The starting design is a 119-residue nanobody (VHH) against a bacterial Dabb family protein. Residues are numbered sequentially along each chain, not by an antibody scheme.

Target: MIKHIVFFKLSEDGMNQKDEIVNKLNNLKNEIDFIVDLEVGLNFAQEDRACDISLIVILNSKEDLEAYAVHDKHIPVVQFIKQYATESKVVDYEVK

Starting design: QVKLQESGGGLVQPGGSLRLSCASSVPLSRILVMGWYRQAPGKQRELVAGITVSGDTNYADSVKGRFTISRDDAKNTVFLQMNSLTTEDTAVYYCNALRLRSFEYYDYWGQGTQVTVSS

The two are predicted to dock like this:
Amino acid sequence: MIKHIVFFKLSEDGMNQKDEIVNKLNNLKNEIDFIVDLEVGLNFAQEDRACDISLIVILNSKEDLEAYAVHDKHIPVVQFIKQYATESKVVDYEVK
Amino acid sequence: QVKLQESGGGLVQPGGSLRLSCASSVPLSRILVMGWYRQAPGKQRELVAGITVSGDTNYADSVKGRFTISRDDAKNTVFLQMNSLTTEDTAVYYCNALRLRSFEYYDYWGQGTQVTVSS
Repeated sequence: MIKHIVFFKLSEDGMNQKDEIVNKLNNLKNEIDFIVDLEVGLNFAQEDRACDISLIVILNSKEDLEAYAVHDKHIPVVQFIKQYATESKVVDYEVK
Repeated sequence: QVKLQESGGGLVQPGGSLRLSCASSVPLSRILVMGWYRQAPGKQRELVAGITVSGDTNYADSVKGRFTISRDDAKNTVFLQMNSLTTEDTAVYYCNALRLRSFEYYDYWGQGTQVTVSS
């Protein structure tokens, strides 16, 4: 089992779009049938190291992570978020 | 690396049309999604249209019904047909190629082409 975790930092314009970003990310669960689970979070703590949005995607395998990355339903979400994210960071790891 | 060359920008009157082209140095089949972005003075760069390797398209709401993105794989070229132009479409238009390598998305950008809609 794989956890794919992404943190986004948003521009000022991006903060105005945060609800739409969250909606698009949440909808991936409905559009990609091999996603085991998906969680989107909005940061509430104010500190210099904080990011603005977290995404946690749970997948069965590394092969599913590859399929997720190029999925036709995922790609438009990547394009949308890249308009507003000033930073993104990722951790991928196996869980048994 | 991907090199992108835009062409087709210029001056046009309101209500007019332009067709932008973006030639890629690599086959379009090796690019996850080609996109057109624009940036007006003092504004953030925004996505206008995208076309995936499978041919699926997406558009910004502001251009739906007026702009059409298309691709010609034999020419390694992506096009943006821009109809019913208004002064609010005035911007530098950039071609973008998004590639996926080792789970990372890499952007490649053209130099931009100016579109000016003015009477």

The binder sits on a mostly helical surface. In CDR1, L32 and V33 cover the target's V70, I75 and Q79. In CDR2, S54 hydrogen-bonds to the target's loop residue D72, with the binder's D56 close by. CDR3 runs from the target's L65 to K82, which forms a salt bridge with the binder's D107. Framework residues Q44 and L47 both reach the target's Q83.

All structures and binding effects here, however plausible, are computed and not measured. Each design is built on the current lead, the best so far, and edits always refer to the binder.

## Design 1: S54->H/D56->R/N58->K

In CDR2, S54 hydrogen-bonds to the target's D72, D56 puts a like charge near it, and N58 grazes the target's Q79. Compared with the starting design, the three edits are predicted to reduce affinity. No reliable pose emerges, so the cause is unclear, and the edits are dropped.

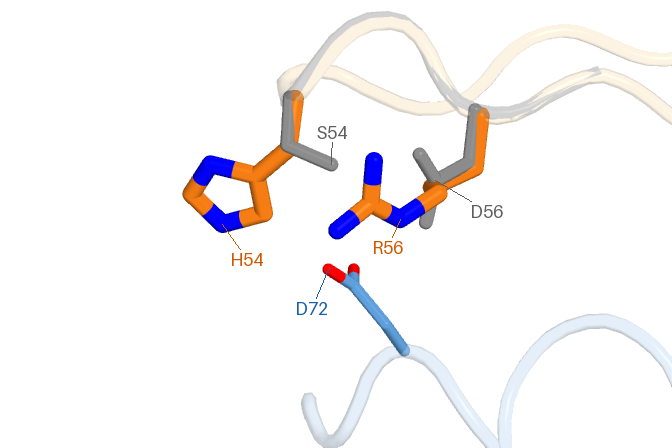
S54->H/D56->R near the target's D72, laid onto the earlier pose, with old side chains gray, new ones orange and target residues blue. Each close-up shows one of several predicted models, with close polar atoms joined by dashes; the discussion ignores those that don't recur across predictions.

## Design 2: F103->R

F103, in CDR3, rests against the target's L65 and E66. Our model suggests that arginine here greatly enhances recognition of the target. R103 forms a salt bridge with E66, and a positive charge probably suits this acidic neighbor better than a phenyl ring does. In CDR2, T52 also gains a hydrogen bond to the target's D72. This becomes the current lead.

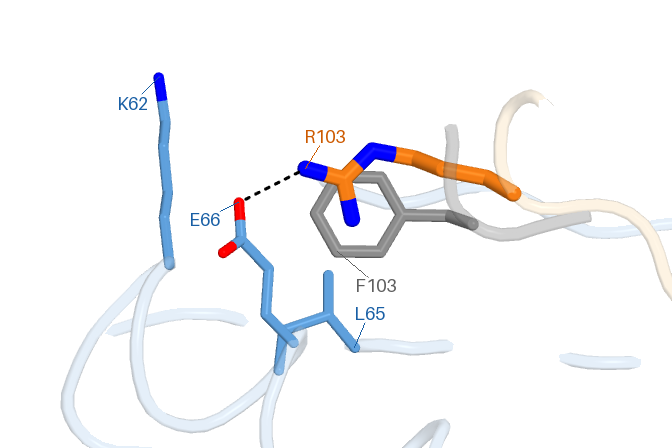
F103->R beside the target's K62, L65 and E66.

## Design 3: G50->N/L100->I

G50 in CDR2 lightly touches the target's Q79, and L100 in CDR3 brushes its A69 and V70. The predicted effect on target engagement is a large drop. I100 packs against V70, but N50 makes little contact, and the binder's L47 and T52 lose their hydrogen bonds to the target's Q83 and D72. Asparagine may crowd a spot that glycine leaves open, though the edits are not separated here. Neither is kept.

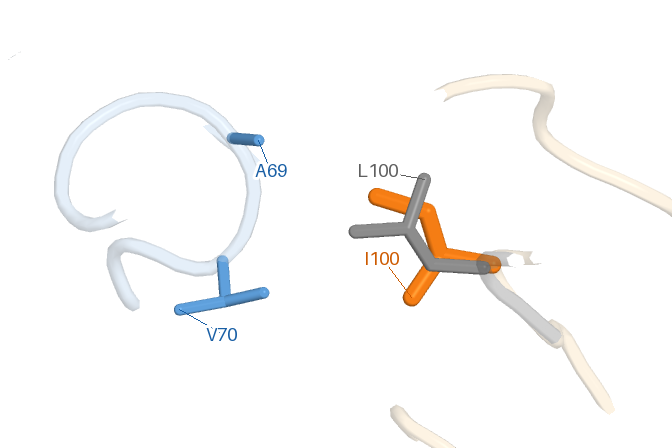
L100->I beside the target's A69 and V70.

## Design 4: Y105->G/D107->Y

In CDR3, Y105 hydrogen-bonds to the backbone of the target's A69 and lies against V78, while D107 pairs with the target's K82. The variant is expected to bind far less tightly than the current lead, and it has no dependable pose. Removing both the tyrosine side chain and the acidic charge plausibly unmoors the loop. The lead stands.

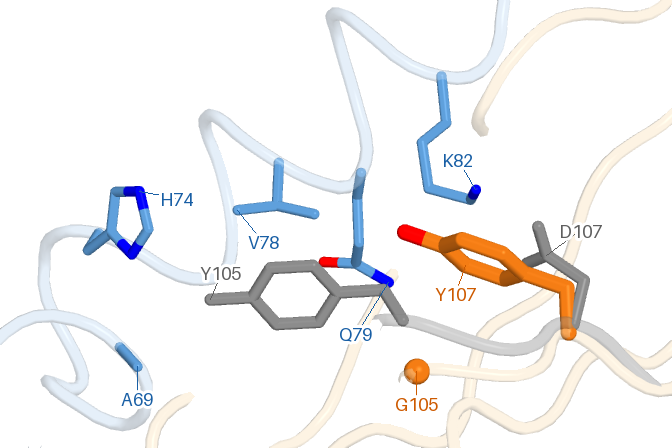
Y105->G/D107->Y laid onto the earlier pose, with the target's A69, H74, V78, Q79 and K82.

## Design 5: L32->W/Y105->Q/D107->Q

L32 in CDR1 covers the target's V70 and I75, while Y105 and D107 hold its A69, V78 and K82. What stands out is how severely the combination impairs predicted binding. The pose is uncertain. Glutamine supplies neither a ring nor a charge, and tryptophan may be too large, but the blame cannot be divided. All three edits are discarded.

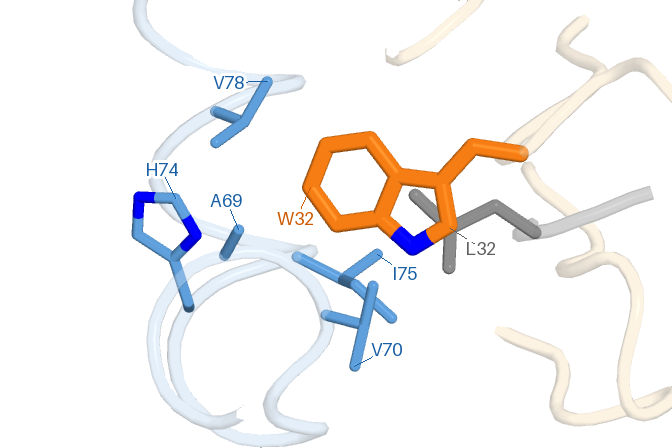
L32->W with the target's A69, V70, H74, I75 and V78.

## Design 6: Y105->K/D107->T

These edits again replace the CDR3 residues that contact the target's A69, V78 and K82, this time leaving CDR1 alone. They sharply weaken modelled binding, and no convincing complex forms. Threonine cannot make the salt bridge, and lysine brings a positive charge toward the target's K82, either of which could be costly. The lead is unchanged.

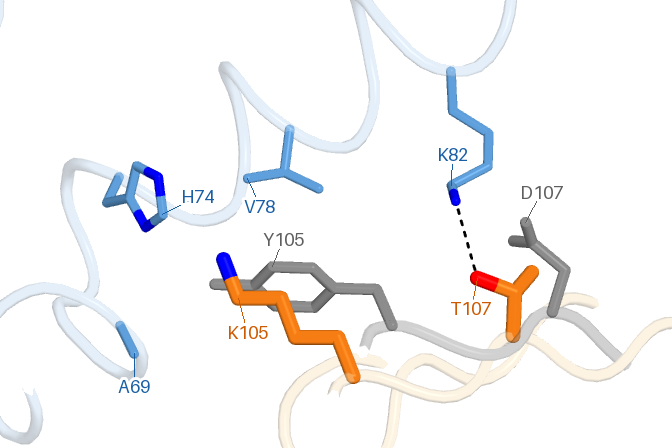
Y105->K/D107->T with the target's A69, H74, V78 and K82.

## Design 7: G35->V/T52->I/S54->N

G35 in CDR1 skims the target's Q79. T52 and S54 both hydrogen-bond to the target's D72, and T52 also leans on I75. Compared with the current lead, the edits are predicted to reduce affinity greatly, leaving no trustworthy pose. The loss of both hydroxyls at D72 is one possible cause, and added bulk at position 35 is another. None is carried forward.

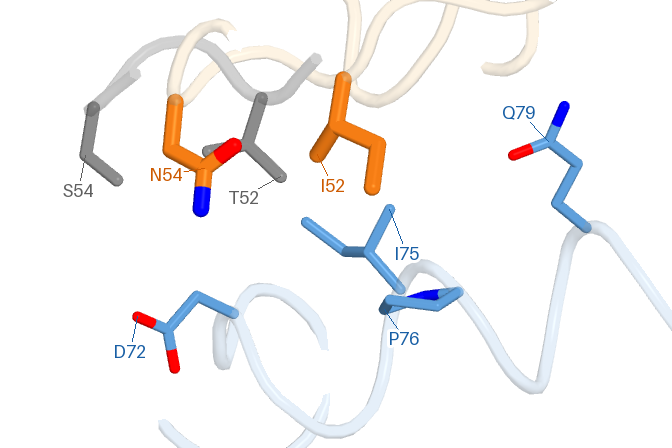
T52->I/S54->N with the target's D72, I75, P76 and Q79.

## Design 8: S54->T/L98->F/D107->N

S54 hydrogen-bonds to the target's D72, while in CDR3 L98 packs against the target's K82 and D107 pairs with its charge. Our model suggests that these edits strongly hinder recognition. F98 spreads over the target's I75, V78, Q79 and K82, but N107 and T54 scarcely reach their partners, and T52 lets go of its bond to D72. The wider packing apparently cannot repay the lost polar contacts. The lead stays.

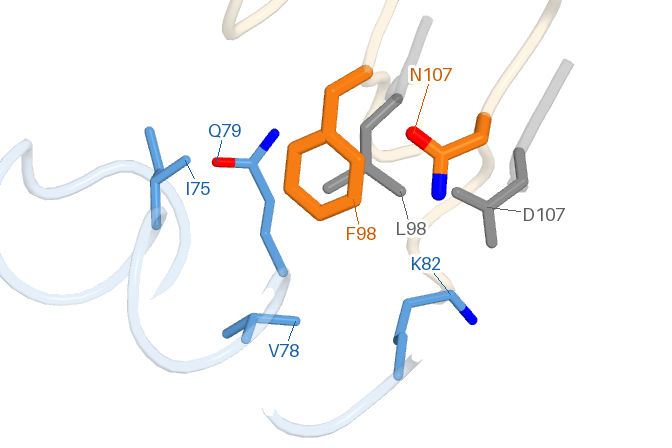
L98->F/D107->N with the target's I75, V78, Q79 and K82.

## Design 9: V33->A/S54->G

V33 in CDR1 lies against the target's I75 and Q79, and S54 hydrogen-bonds to its D72. Predicted target engagement improves. A33 and G54 make only faint contact, but their neighbors gain: the backbone of M34 bonds to the target's Q79, T52 packs on its P76, and D56 forms a salt bridge with its K73. The smaller side chains may let the loops seat better, though neither can be credited alone. This is the new lead.

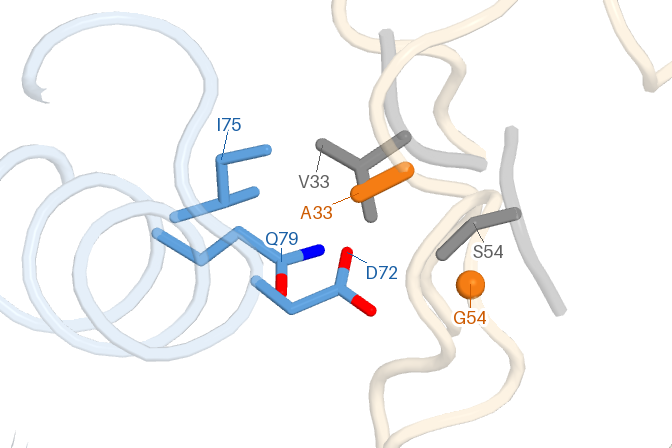
V33->A/S54->G with the target's D72, I75 and Q79.

## Design 10: I31->F

I31, in CDR1, has no lasting contact with the target. The phenylalanine variant is expected to bind less tightly than the current lead. F31 makes no lasting contact either. Elsewhere, the binder's L47 loses its packing on the target's Q83 and D56 moves near the like-charged D72, but these shifts offer no clear explanation. I31 stays.

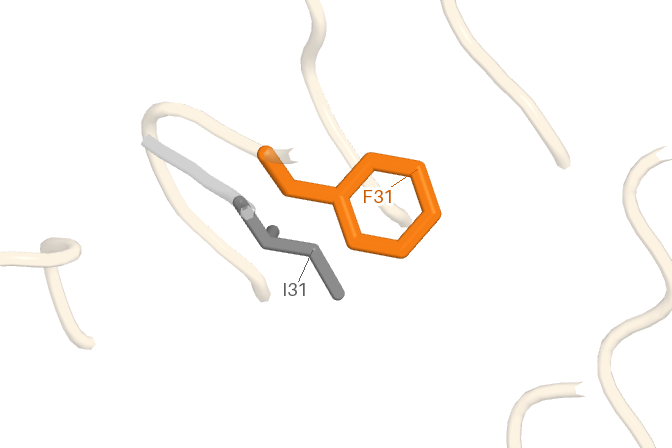
I31->F, with no target residue close enough to be drawn.

## Design 11: V53->R/N58->Y/R99->V

N58 packs against the target's P76 and hydrogen-bonds to its Q79, while V53 in CDR2 and R99 in CDR3 make no persistent contact. The trio is notable for improving predicted binding. Y58 keeps the hydrogen bond and packs on both P76 and Q79, and the binder's N96 and L98 also engage Q79. R53 only brushes the target's V70 and D72, and V99 stays clear. Better coverage of Q79 is a plausible reason, although no edit is isolated. All three enter the lead.

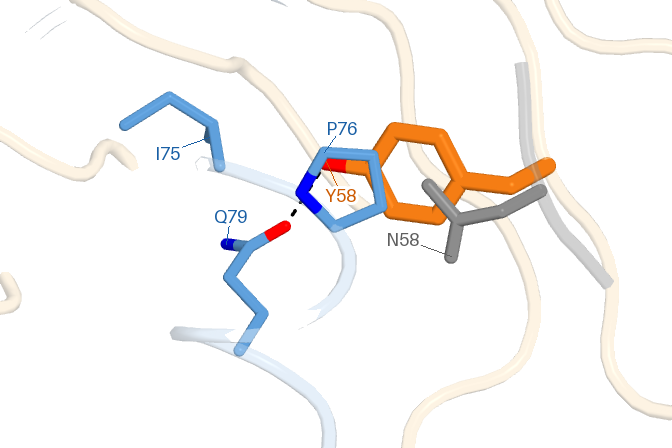
N58->Y with the target's I75, P76 and Q79.

## Design 12: D56->Q/Y58->L

D56 pairs with the target's K73 while sitting near its acidic D72, and Y58 covers its P76 and Q79. The two edits leave modelled binding about as it is. Q56 packs on D72 and K73 and hydrogen-bonds to the lysine, while L58 moves to the target's F80. The binder's A33, M34 and L47 pick up Q79 as N96 and L98 release it, so gains and losses seem to cancel. The lead is retained.

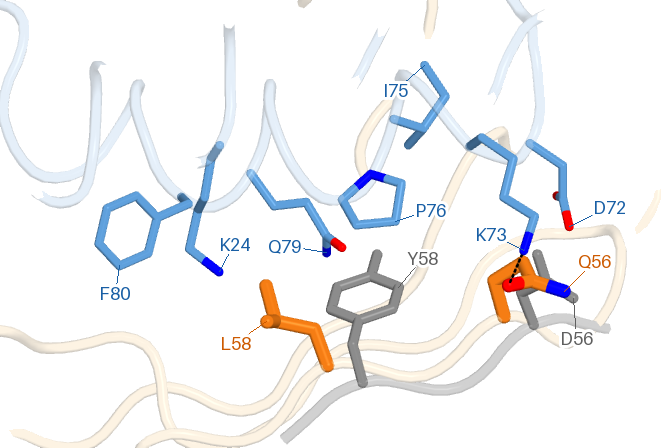
D56->Q/Y58->L with the target's K24, D72, K73, I75, P76, Q79 and F80.

## Design 13: T52->Y/Y105->F

T52 hydrogen-bonds to the target's D72 and packs on D72, I75 and P76. Y105 lies on the target's V78 and bonds to its A69 backbone and K82. Compared with the current lead, the edits are predicted to cut affinity sharply. Y52 trades D72 for a hydrogen bond to Q79, and Y58 loses its own. F105 packs on the target's H74, I75 and V78 but has no hydroxyl for A69. Ring packing seems a poor substitute for the original hydrogen bonds, and both edits are dropped.

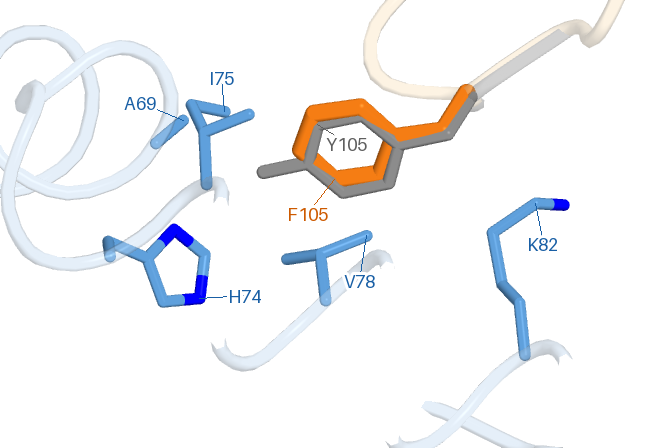
Y105->F with the target's A69, H74, I75, V78 and K82.

## Design 14: G54->Y/L98->Y

In the current lead, G54 bonds to the target's D72 through its backbone, and L98 sits against the target's I75, Q79 and K82. Our model suggests that two tyrosines here badly hinder recognition. Y54 keeps the backbone bond and Y98 also reaches the target's V78, but the binder's Y58 and N96 lose their hydrogen bonds to Q79. The rings may push their neighbors out of place. Neither is kept.

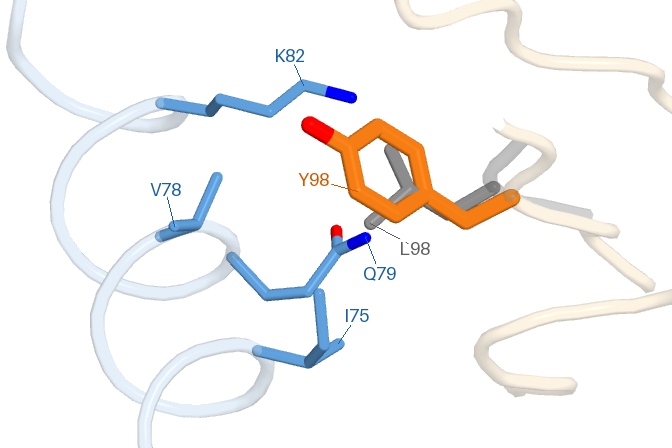
L98->Y with the target's I75, V78, Q79 and K82.

## Design 15: D56->E

D56 lies between an attractive partner, the target's K73, and a repulsive one, its D72. With glutamate, predicted target engagement is comparable to the current lead. E56 keeps the salt bridge and packs on K73, and its charge is no longer close to D72. Taken with the glutamine in design 12, this suggests a tolerant position. D56 stays.

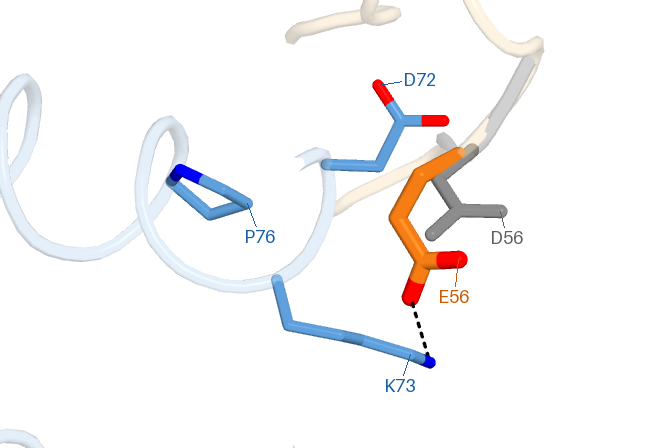
D56->E with the target's D72, K73 and P76.

## Design 16: L32->F/G54->M

L32 spans the target's V70 and I75, and the backbone of G54 hydrogen-bonds to its D72. The variant is expected to bind much less tightly than the current lead. F32 holds only V70, and M54 packs against D72 without the hydrogen bond. Both sites may favor their smaller residues, although the edits are not tested apart. The lead stands.

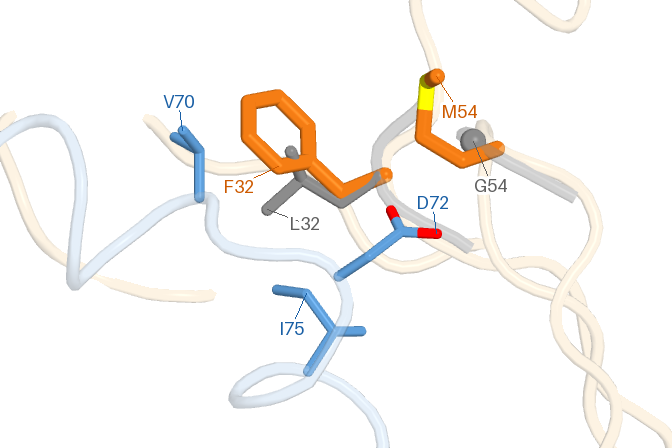
L32->F/G54->M with the target's V70, D72 and I75.

## Design 17: L98->R

L98 rests on the target's I75, Q79 and K82. Arginine is informative here, because by itself it severely impairs predicted binding. No reliable pose remains. Its charge could repel K82, but the uncharged phenylalanine and tyrosine also appear in poor designs, so size may be the shared problem. Leucine stays.

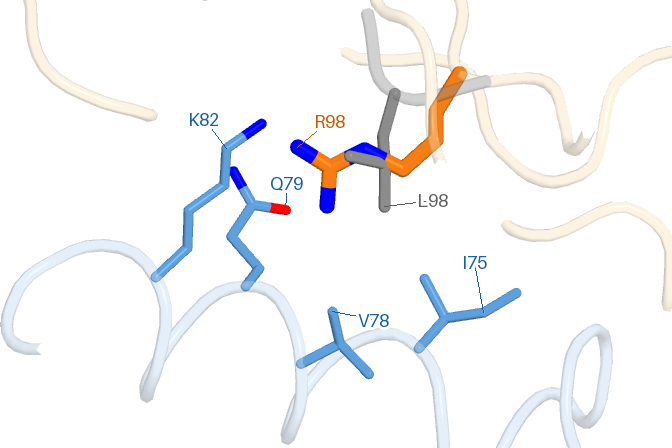
L98->R with the target's I75, V78, Q79 and K82.

## Design 18: L100->I

L100 makes only glancing contact with the target's A69 and V70. Isoleucine leaves modelled binding essentially as it is. I100 packs on V70, while L98 loses its packing on the target's K82, apparently an even trade. This points to G50->N as the likelier cause of the drop in design 3, although the lead has changed since then. L100 stays.

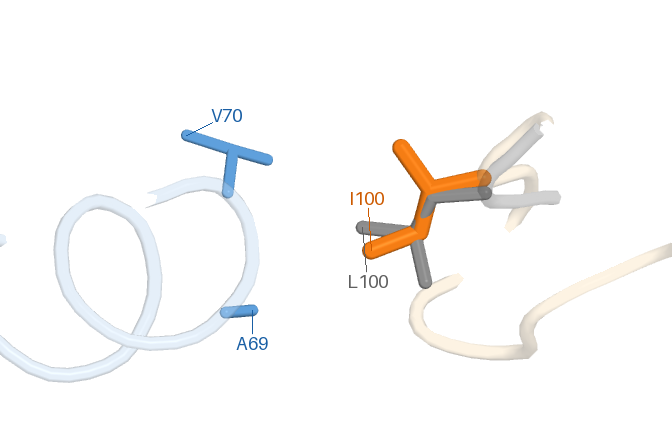
L100->I with the target's A69 and V70.

## The overall best

Design 11 is the best, with a confidently modelled interface and far better predicted binding than the start. It carries V33->A/V53->R/S54->G/N58->Y/R99->V/F103->R.

Final design: QVKLQESGGGLVQPGGSLRLSCASSVPLSRILAMGWYRQAPGKQRELVAGITRGGDTYYADSVKGRFTISRDDAKNTVFLQMNSLTTEDTAVYYCNALVLRSREYYDYWGQGTQVTVSS

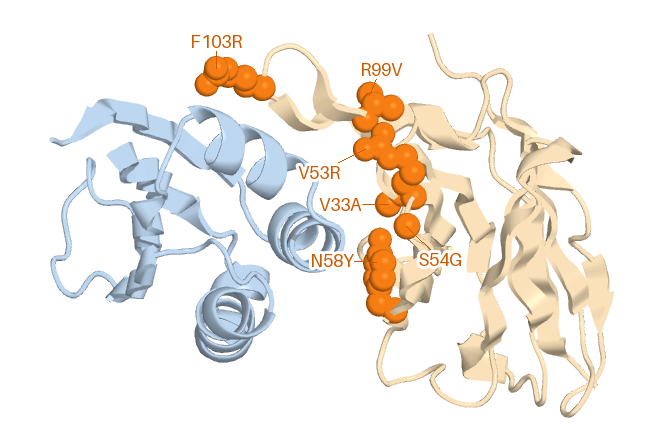
The whole final complex, with the target pale blue, the binder pale orange and side chains that differ from the start as orange spheres.

## What the target wants

The predictions favor compact nonpolar side chains on the target's helical surface, held in place by polar contacts. The binder's L32 covers V70 and I75, and L98 covers I75, Q79 and K82. In CDR3, they favor tyrosine at 105, bonded to the target's A69 backbone, and aspartate at 107, paired with its K82. Every design that replaces either fares far worse, though always with other edits present. Arginine at 103 gives the largest predicted gain, probably through the target's E66, although that salt bridge is not among the final model's main contacts.

At the target's D72, the predictions favor a small hydroxyl residue at binder position 52 and glycine at 54, the latter introduced together with alanine at 33. The binder's Y58 and N96 hydrogen-bond to the target's Q79, and the backbone of L47 holds its Q83. There is latitude at 56, where an acid or glutamine meets the target's K73, at 58, which accepts leucine alongside Q56, and at 100, which takes leucine or isoleucine.

The predictions argue against arginine at 98 and phenylalanine at 31. Less directly, they discourage aromatic rings at 32, 52 and 98, and larger residues at 50 and 54. Extra packing is not expected to pay when it costs the hydrogen bonds and salt bridge at the target's A69, D72, Q79 and K82.